Editing an antibody Fv against a HicB-like antitoxin

The starting design was an antibody Fv that sat across strands, loops and helices of its target, a HicB-like antitoxin domain-containing protein from Pseudomonadota. All structures and changes in binding described here were computed, not measured.

Target sequence: MVNLSQYPFEIRPLDEEEGGGFLITFPDFSECISDGETQEEAIRNGLDALRETIAALESTGHPVPEPNSWPVGWIKR

Starting design: VH: EVQLVQSGAEVKKPGASVKVSCKASGYLSPGLAIHWVRQAPGQGLEWIGYIRRPNGRATYRRKFQGRVTMTADTSTSTVYMELSSLRSEDTAVYYCARDDFGELPLAYWGQGTLVTVSS VL: DVQVTQSPSSLSASVGDRVTITCRSSQSVSSHSRYYTFSWYLHKPGKAPQLLIYEEDKRASGVPDRFSGSGSGTDFTLTISSLQPEDFATYYCQQQGIKVLTFGQGTKVEIK

The predicted pose of the binder on its target:
Amino acid sequence: MVNLSQYPFEIRPLDEEEGGGFLITFPDFSECISDGETQEEAIRNGLDALRETIAALESTGHPVPEPNSWPVGWIKR
Amino acid sequence: EVQLVQSGAEVKKPGASVKVSCKASGYLSPGLAIHWVRQAPGQGLEWIGYIRRPNGRATYRRKFQGRVTMTADTSTSTVYMELSSLRSEDTAVYYCARDDFGELPLAYWGQGTLVTVSS
Amino acid sequence: DVQVTQSPSSLSASVGDRVTITCRSSQSVSSHSRYYTFSWYLHKPGKAPQLLIYEEDKRASGVPDRFSGSGSGTDFTLTISSLQPEDFATYYCQQQGIKVLTFGQGTKVEIK
Repeated sequence: MVNLSQYPFEIRPLDEEEGGGFLITFPDFSECISDGETQEEAIRNGLDALRETIAALESTGHPVPEPNSWPVGWIKR
Repeated sequence: EVQLVQSGAEVKKPGASVKVSCKASGYLSPGLAIHWVRQAPGQGLEWIGYIRRPNGRATYRRKFQGRVTMTADTSTSTVYMELSSLRSEDTAVYYCARDDFGELPLAYWGQGTLVTVSS
Repeated sequence: DVQVTQSPSSLSASVGDRVTITCRSSQSVSSHSRYYTFSWYLHKPGKAPQLLIYEEDKRASGVPDRFSGSGSGTDFTLTISSLQPEDFATYYCQQQGIKVLTFGQGTKVEIK
């Protein structure tokens, strides 16, 4: 049983050239991000993406990253 | 190997709609996005938008907002792009492309679907 | 949306020539997270586009080492060190962010 609240996330605004709205990222995961037109929407969408990411990892037999494990390998440039 | 297979060519009249399918094979990562890109005769590549796997959330280039709808059927690993209110300027080859966001951008492309809009 | 200006729009060159194509983006890649990237594609008539360079300077699998990418920030370059007959194609640069993806207008490379 995974407690989604244990995973930190970061939110920042997206400027107009980026398409506007807000970006949410989950640093423990290499491919878990989302966005929304408001911070609240970004958080909702982000939690949905986190839940589905964990489910996909589990269903394919891949390990689910521990909270605060921030994989070094996905940090690029 | 990963393959994206698109539906066949379409001939449409102005004002109609077209729905193109893109079936993905292989492993689908949680951050996977399917993009749609078109090329009209004599023109460059033009990005239309994408749809993300986790929650079926789509993002469209502003130019196409209101005319394009992207949907996904996870049970068949198929993504659809529907473009409505077709004009002659929409005549193009439409490609789907797989984006392993954070790893390899647009590394795998479908074979293309020619959509011809003529009166 | 991000603007990407590619130059030249076309060029003619001989087999063996060094070819350089440039792109300038209105938004700096290096000022953003790892979710922003700059890539190069090759497109031949009748075929799907092919990824050549990703993450500014990394060659995609199977791409010959005569192709190299460079640049950072707003200015990016694709170099073909010794042009081959099979390199006749249109080349596109592309910036990708979270919600916006922009192709350059393309560079048609014609073999003399």

Numbering is sequential along each chain, and residues labelled VH or VL are the binder's. VH Tyr27, Pro30 and Pro54 lay along the target helix spanning Ala49 to Thr60, while VH Arg52, VH Phe101 and VL Tyr35 gathered around target Ile33. VH Arg57 and VL Lys99 both paired with target Asp35, and the first VL loop hydrogen-bonded to target Arg12, Glu17 and Glu18. This design was the first reference.

1. The predicted effect of VH Ser29 to Phe with VH Pro30 to Thr was neither stronger nor weaker binding. The serine had only grazed target Glu31, and the phenylalanine found no lasting partner. The threonine kept the proline's contact with target Ala56 but not Thr53. Neither edit was kept.

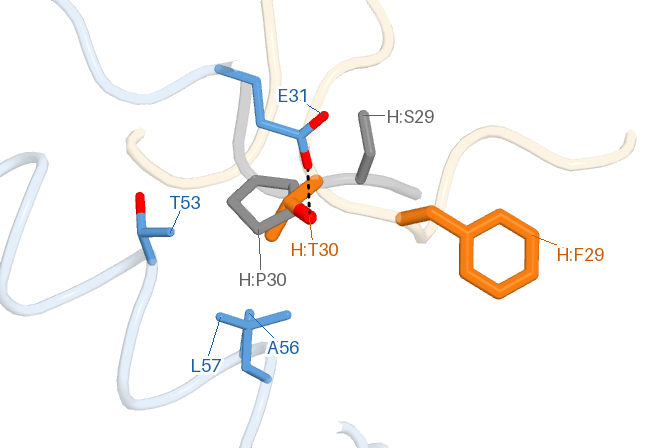
VH Ser29 to Phe and Pro30 to Thr, with old side chains gray, new ones orange, and target Glu31, Thr53, Ala56 and Leu57 blue. Only one of the repeated predictions is pictured each time, with dashes for its possible hydrogen bonds; a bond that most other predictions lack is treated as absent in the text.

2. The computed verdict on VL Gly97 to Ser with VL Lys99 to Arg was reduced binding. The lysine had bridged target Asp35 and Glu37 and bonded to the backbone of Gly19 and Gly20, whereas the glycine had no stable contact. The variant could not be placed reliably, leaving the cause open, and the reference stood.

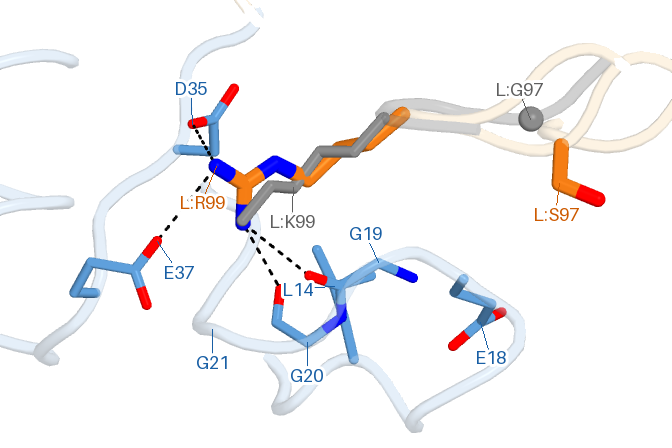
VL Gly97 to Ser and Lys99 to Arg, with target Leu14, Gly19, Gly20, Asp35 and Glu37.

3. VL His32 to Tyr with VL Glu56 to Ala was predicted to be neutral for binding. The histidine's hydrogen bond to target Glu18 and the glutamate's salt bridge to target Arg77 both went unreplaced, suggesting that neither contributed much. The reference was unchanged.

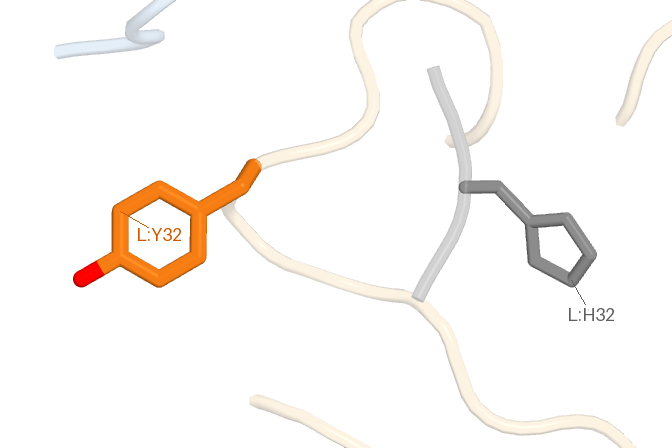
VL His32 to Tyr, with the old binder laid onto the new pose and no target residue near enough to draw.

4. Introduced together, VH Arg52 to His and VL Asp57 to Ser were a predicted setback. The arginine had rested against target Ile33, while the aspartate had no regular partner. Histidine may lack the reach to cover that hydrophobic side chain, but no dependable model emerged to check this. Both edits were dropped.

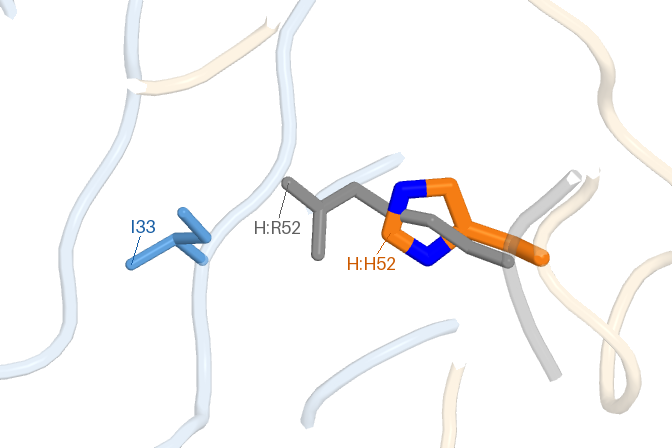
VH Arg52 to His near target Ile33, with the variant laid onto the earlier pose.

5. The binder bearing VH Leu32 to Phe and VL Ser33 to Asp was expected to hold the target better than the reference. Where the serine had been idle, the aspartate formed a salt bridge with target Arg12. Neither residue at VH 32 engaged the target, though VH Phe101 shifted from target Ile33 to Glu31 and VH Asn55 met target Ala49. The charge pair is the simplest explanation, but it was not isolated. This became the reference.

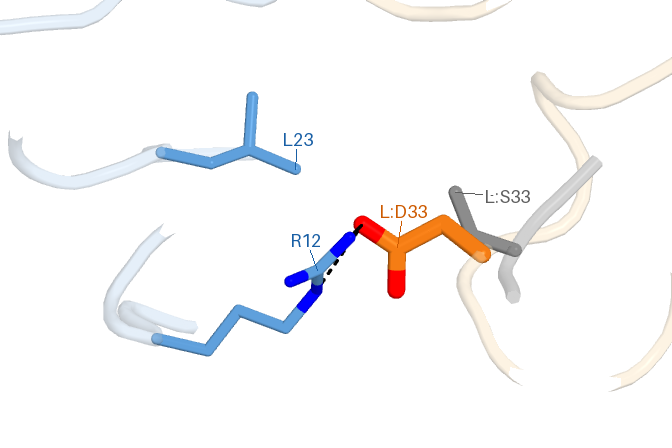
VL Ser33 to Asp, with target Arg12 and Leu23.

6. When introduced, VH Arg57 to Tyr and VH Gly102 to Asn impaired modelled binding. The tyrosine still hydrogen-bonded to target Asp35 but could not replace the arginine's salt bridge, so charge probably mattered there. The asparagine lost the glycine's faint touch on target Glu31, and VL hydrogen bonds to target Asp15 and Phe29 also disappeared. The reference stayed.

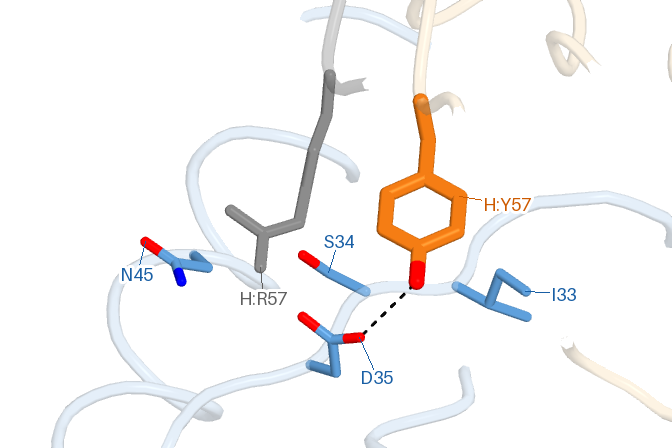
VH Arg57 to Tyr, with target Ile33, Ser34, Asp35 and Asn45.

7. The predicted effect of VH Pro30 to Thr with VL His32 to Asp was weaker binding. The proline had nestled against target Ala56, Leu57 and His62, and the histidine had brushed target Arg12. The variant gave no trustworthy arrangement and was discarded. Since the threonine was tolerated in step 1, suspicion falls on an extra acid beside VL Asp33 and near target Glu18, though the background had changed.

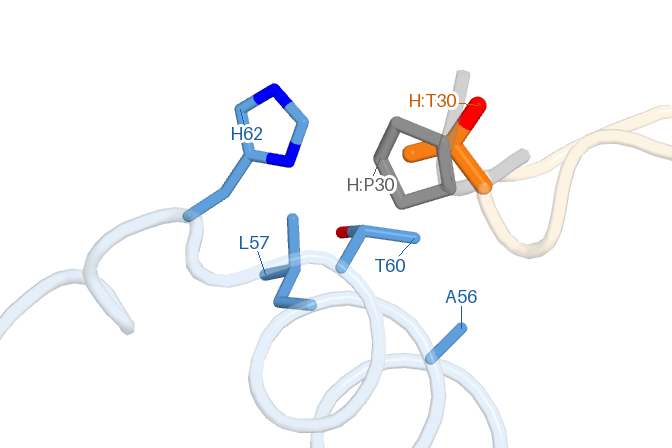
VH Pro30 to Thr, with target Ala56, Leu57, Thr60 and His62.

8. The predicted verdict on VH Arg52 to Gln with VL Arg34 to Ser was greatly reduced binding. In the reference, VH Arg52 paired with target Glu31 and covered Ile33, while VL Arg34 bonded to the backbone of target Phe29 and Ser30 and leaned on Trp74 and Lys76. Shorter, neutral side chains presumably could not do these jobs, although the variant's position was uncertain. Neither edit went forward.

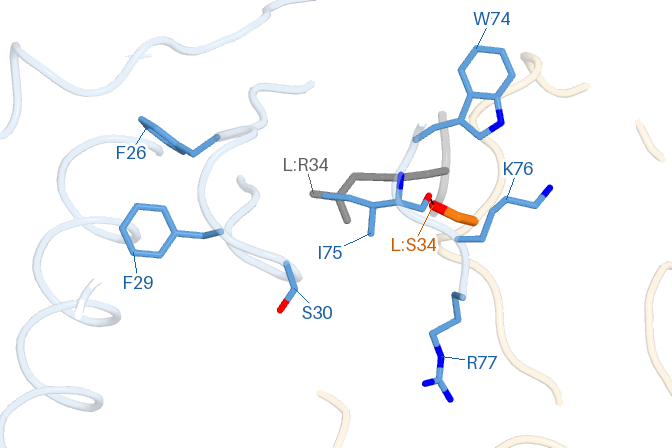
VL Arg34 to Ser, with target Phe29, Ser30, Trp74 and Lys76.

9. VL Arg34 to Gln with VL Tyr35 to Val was computed to be strongly destabilizing for binding. This removed the same backbone-binding arginine along with a ring spread over target Thr25, Glu31 and Ile33, a surface valine is probably too small to cover. With no reliable complex, the blame could not be divided. The reference held.

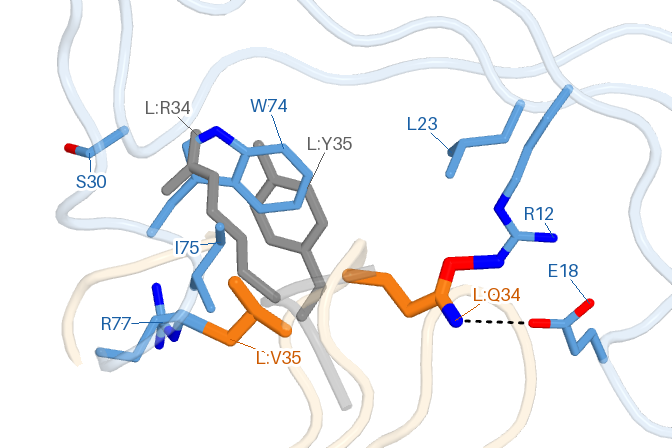
VL Arg34 to Gln and Tyr35 to Val, with target Arg12, Glu18, Leu23, Ser30 and Trp74.

10. Introduced together, VH Gly31 to Ile and VL Lys99 to Arg were a predicted improvement. Unlike the glycine, the isoleucine reached target Glu31, Thr53 and Leu57, adding nonpolar bulk against the helix. The arginine kept the lysine's contacts, lay against target Gly19 and restored the bridge to Glu37 seen at the start. Either could have helped, and the loss in step 2 may have reflected VL Ser97 or the earlier background. Both edits entered the reference.

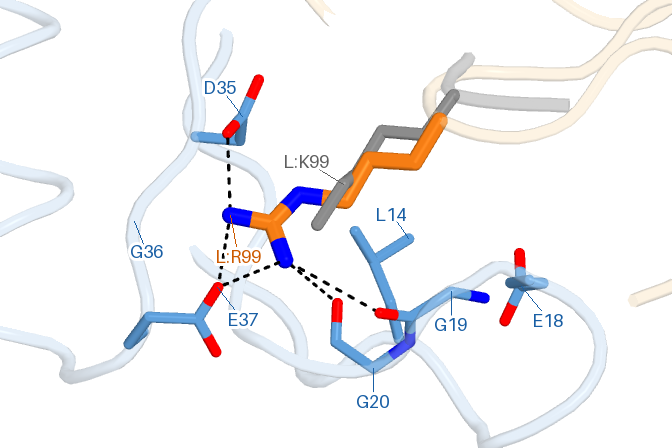
VL Lys99 to Arg, with target Leu14, Gly19, Gly20, Asp35 and Glu37.

11. The binder bearing VH Arg52 to Lys and VL Ile98 to Leu was expected to stick far less well than the reference. The arginine had engaged target Glu31 and Ile33, and the isoleucine target Leu23. Charge and hydrophobicity were conserved, so the flat guanidinium group or the isoleucine's branching may have mattered. No convincing placement was found, and the pair was set aside.

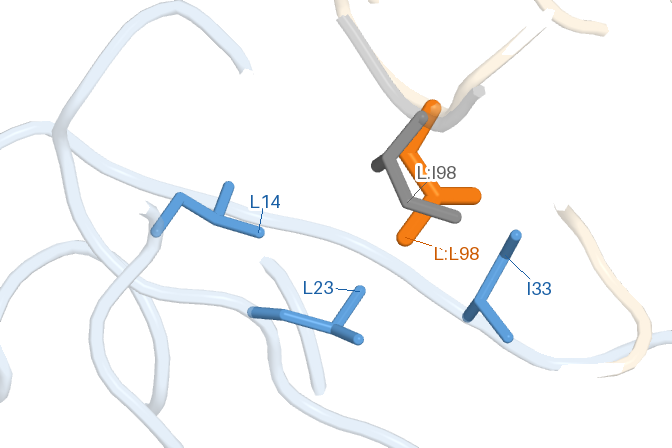
VL Ile98 to Leu, with target Leu14, Leu23 and Ile33.

12. When introduced, VH Asn55 to Lys and VL Tyr36 to Glu severely impaired predicted binding. The tyrosine had hydrogen-bonded to target Glu18; the glutamate bridged to target Arg12 but put a probably repulsive charge beside Glu18. The lysine only skimmed the target helix, where the asparagine had fitted against Ala49 and Glu52, and VH Arg52 lost its salt bridge. The reference remained.

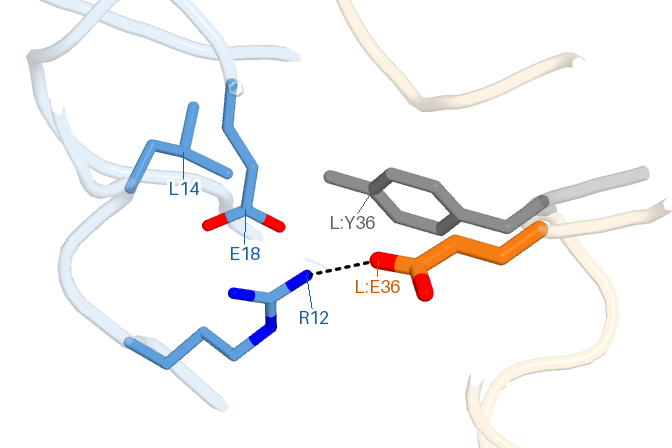
VL Tyr36 to Glu, with target Arg12, Leu14 and Glu18.

13. The expected effect of VH Asn55 to Lys with VL His32 to Asp was much weaker binding. The lysine traded target Ala49 and Glu52 for Asp48, and the aspartate lost the histidine's marginal contacts. VH Arg52 came away from target Glu31 and Ile33, hinting, as in step 12, that the long lysine disturbed its loop. Both edits had appeared in earlier losses, however, and neither was retained.

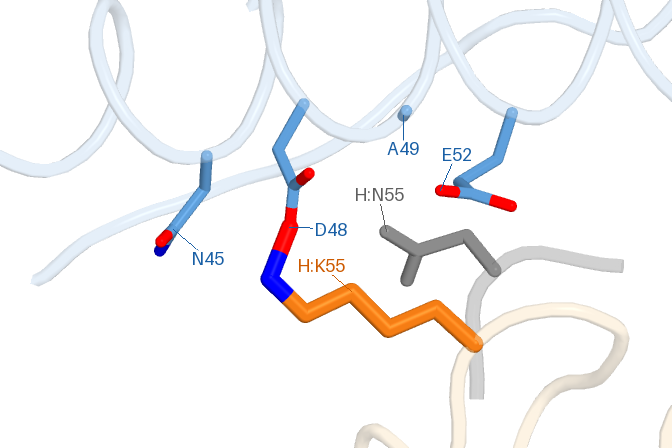
VH Asn55 to Lys, with target Asn45, Asp48, Ala49 and Glu52.

14. The computed verdict on VH Pro30 to Met with VH Arg52 to Asn was sharply reduced binding. The methionine gave up the proline's seat on target Ala56 and Thr60, and the asparagine reached neither target Glu31 nor Ile33. VH Ile31, Pro54 and Asn55 also lost helix contacts, suggesting a wider loosening of VH. The reference stood.

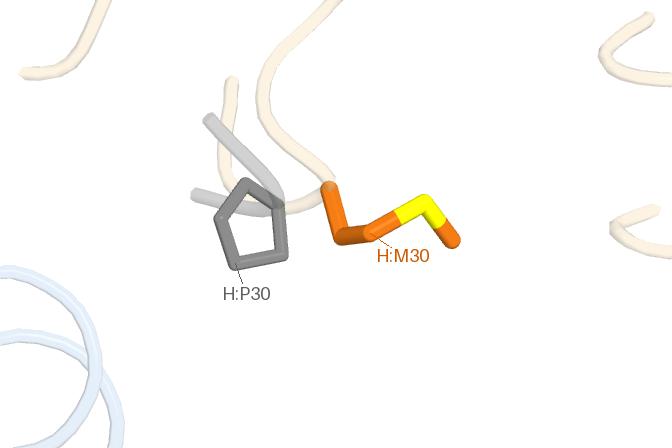
VH Pro30 to Met, with the old binder laid onto the new pose and no target residue within drawing range.

15. VH Leu28 to Thr with VH Leu104 to Phe was predicted to stabilize binding. VH Leu28 had just brushed target His62, VH Leu104 had no persistent contact, and neither replacement made one. The contacts do not explain the gain, though an effect on loop shape is possible. This became the reference.

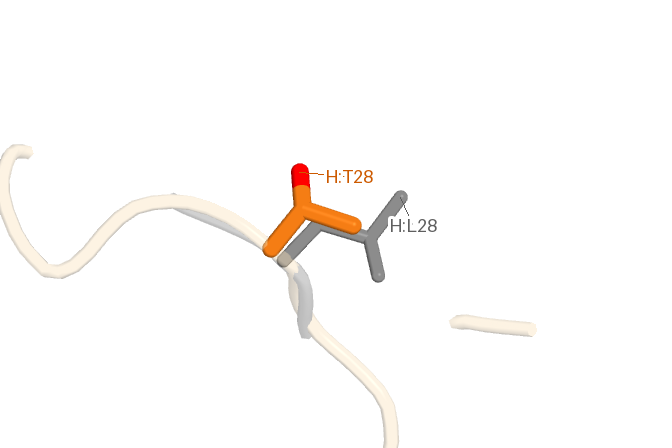
VH Leu28 to Thr, with no target residue close enough to show.

16. Introduced together, VH Thr28 to Tyr and VH Thr59 to Leu were a large predicted setback. VH 28 stayed out of the interface, the leucine lost the threonine's slight touch on target Asp35, and VL Arg34 gained contact with target Lys76. Such small changes do not account for the loss. Both edits were dropped.

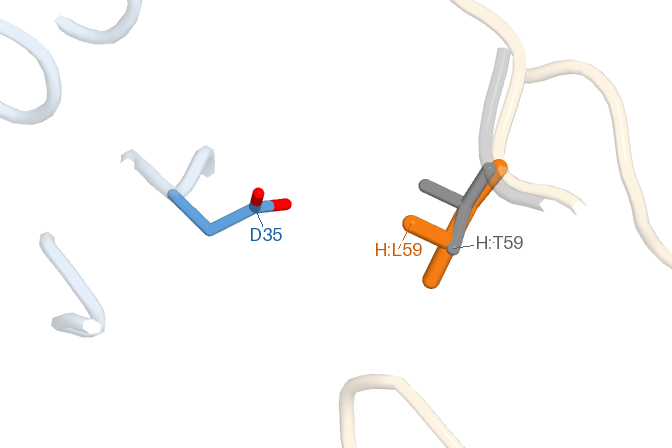
VH Thr59 to Leu, with target Asp35.

17. The binder bearing VH Arg57 to Lys and VL Val100 to Ala was expected to hold the target less well than the reference. The lysine kept the salt bridge to target Asp35 but not the arginine's packing or backbone hydrogen bond there, while the smaller alanine still met target Glu18. New polar contacts from VH Asn55, Thr59 and Arg62 apparently did not compensate, and the reference was kept.

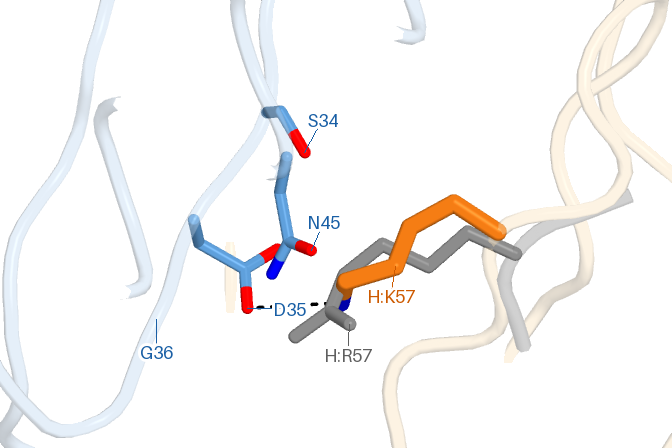
VH Arg57 to Lys, with target Ser34, Asp35, Gly36 and Asn45.

The best design came from step 15 and was predicted to bind far better than the start. It carried VH Leu28 to Thr, Gly31 to Ile, Leu32 to Phe and Leu104 to Phe, with VL Ser33 to Asp and Lys99 to Arg, and its interface was modelled with confidence.

Final design: VH: EVQLVQSGAEVKKPGASVKVSCKASGYTSPIFAIHWVRQAPGQGLEWIGYIRRPNGRATYRRKFQGRVTMTADTSTSTVYMELSSLRSEDTAVYYCARDDFGEFPLAYWGQGTLVTVSS VL: DVQVTQSPSSLSASVGDRVTITCRSSQSVSSHDRYYTFSWYLHKPGKAPQLLIYEEDKRASGVPDRFSGSGSGTDFTLTISSLQPEDFATYYCQQQGIRVLTFGQGTKVEIK

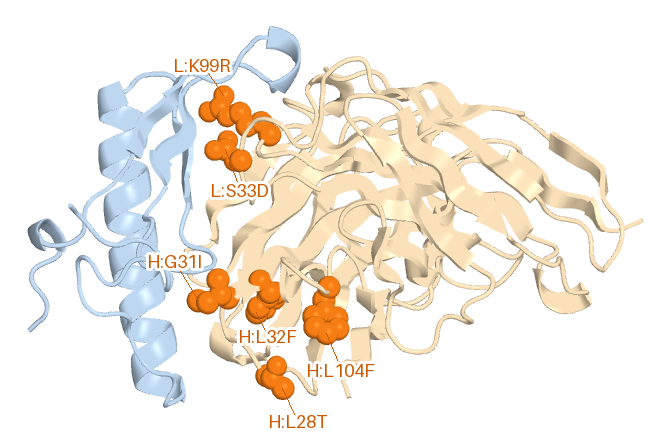
The final complex, with the target pale blue, the binder pale orange and side chains that differ from the start as orange spheres.

For this target, the predictions favored arginines at VH 57 and VL 99, gripping target Asp35 and nearby backbone, and an aspartate at VL 33 facing target Arg12. They favored covering target Ile33 and Leu23 with VH Arg52, VL Tyr35 and VL Ile98, and meeting the helix with compact side chains: VH Pro30, Ile31, Pro54 and Asn55. VL Arg34 and Tyr36 supplied hydrogen bonds to the target backbone and to target Glu18, respectively.

Because edits came in pairs, each preference is an inference. Still, the predictions went against every variant that replaced VH Arg52, VH Arg57 or VL Arg34, including the lysine swaps at the two VH sites. They also disfavored lysine at VH 55 and acids at VL 32 or 36, near target Glu18. Matching charge appeared useful only when the side chain's shape and reach suited the site too.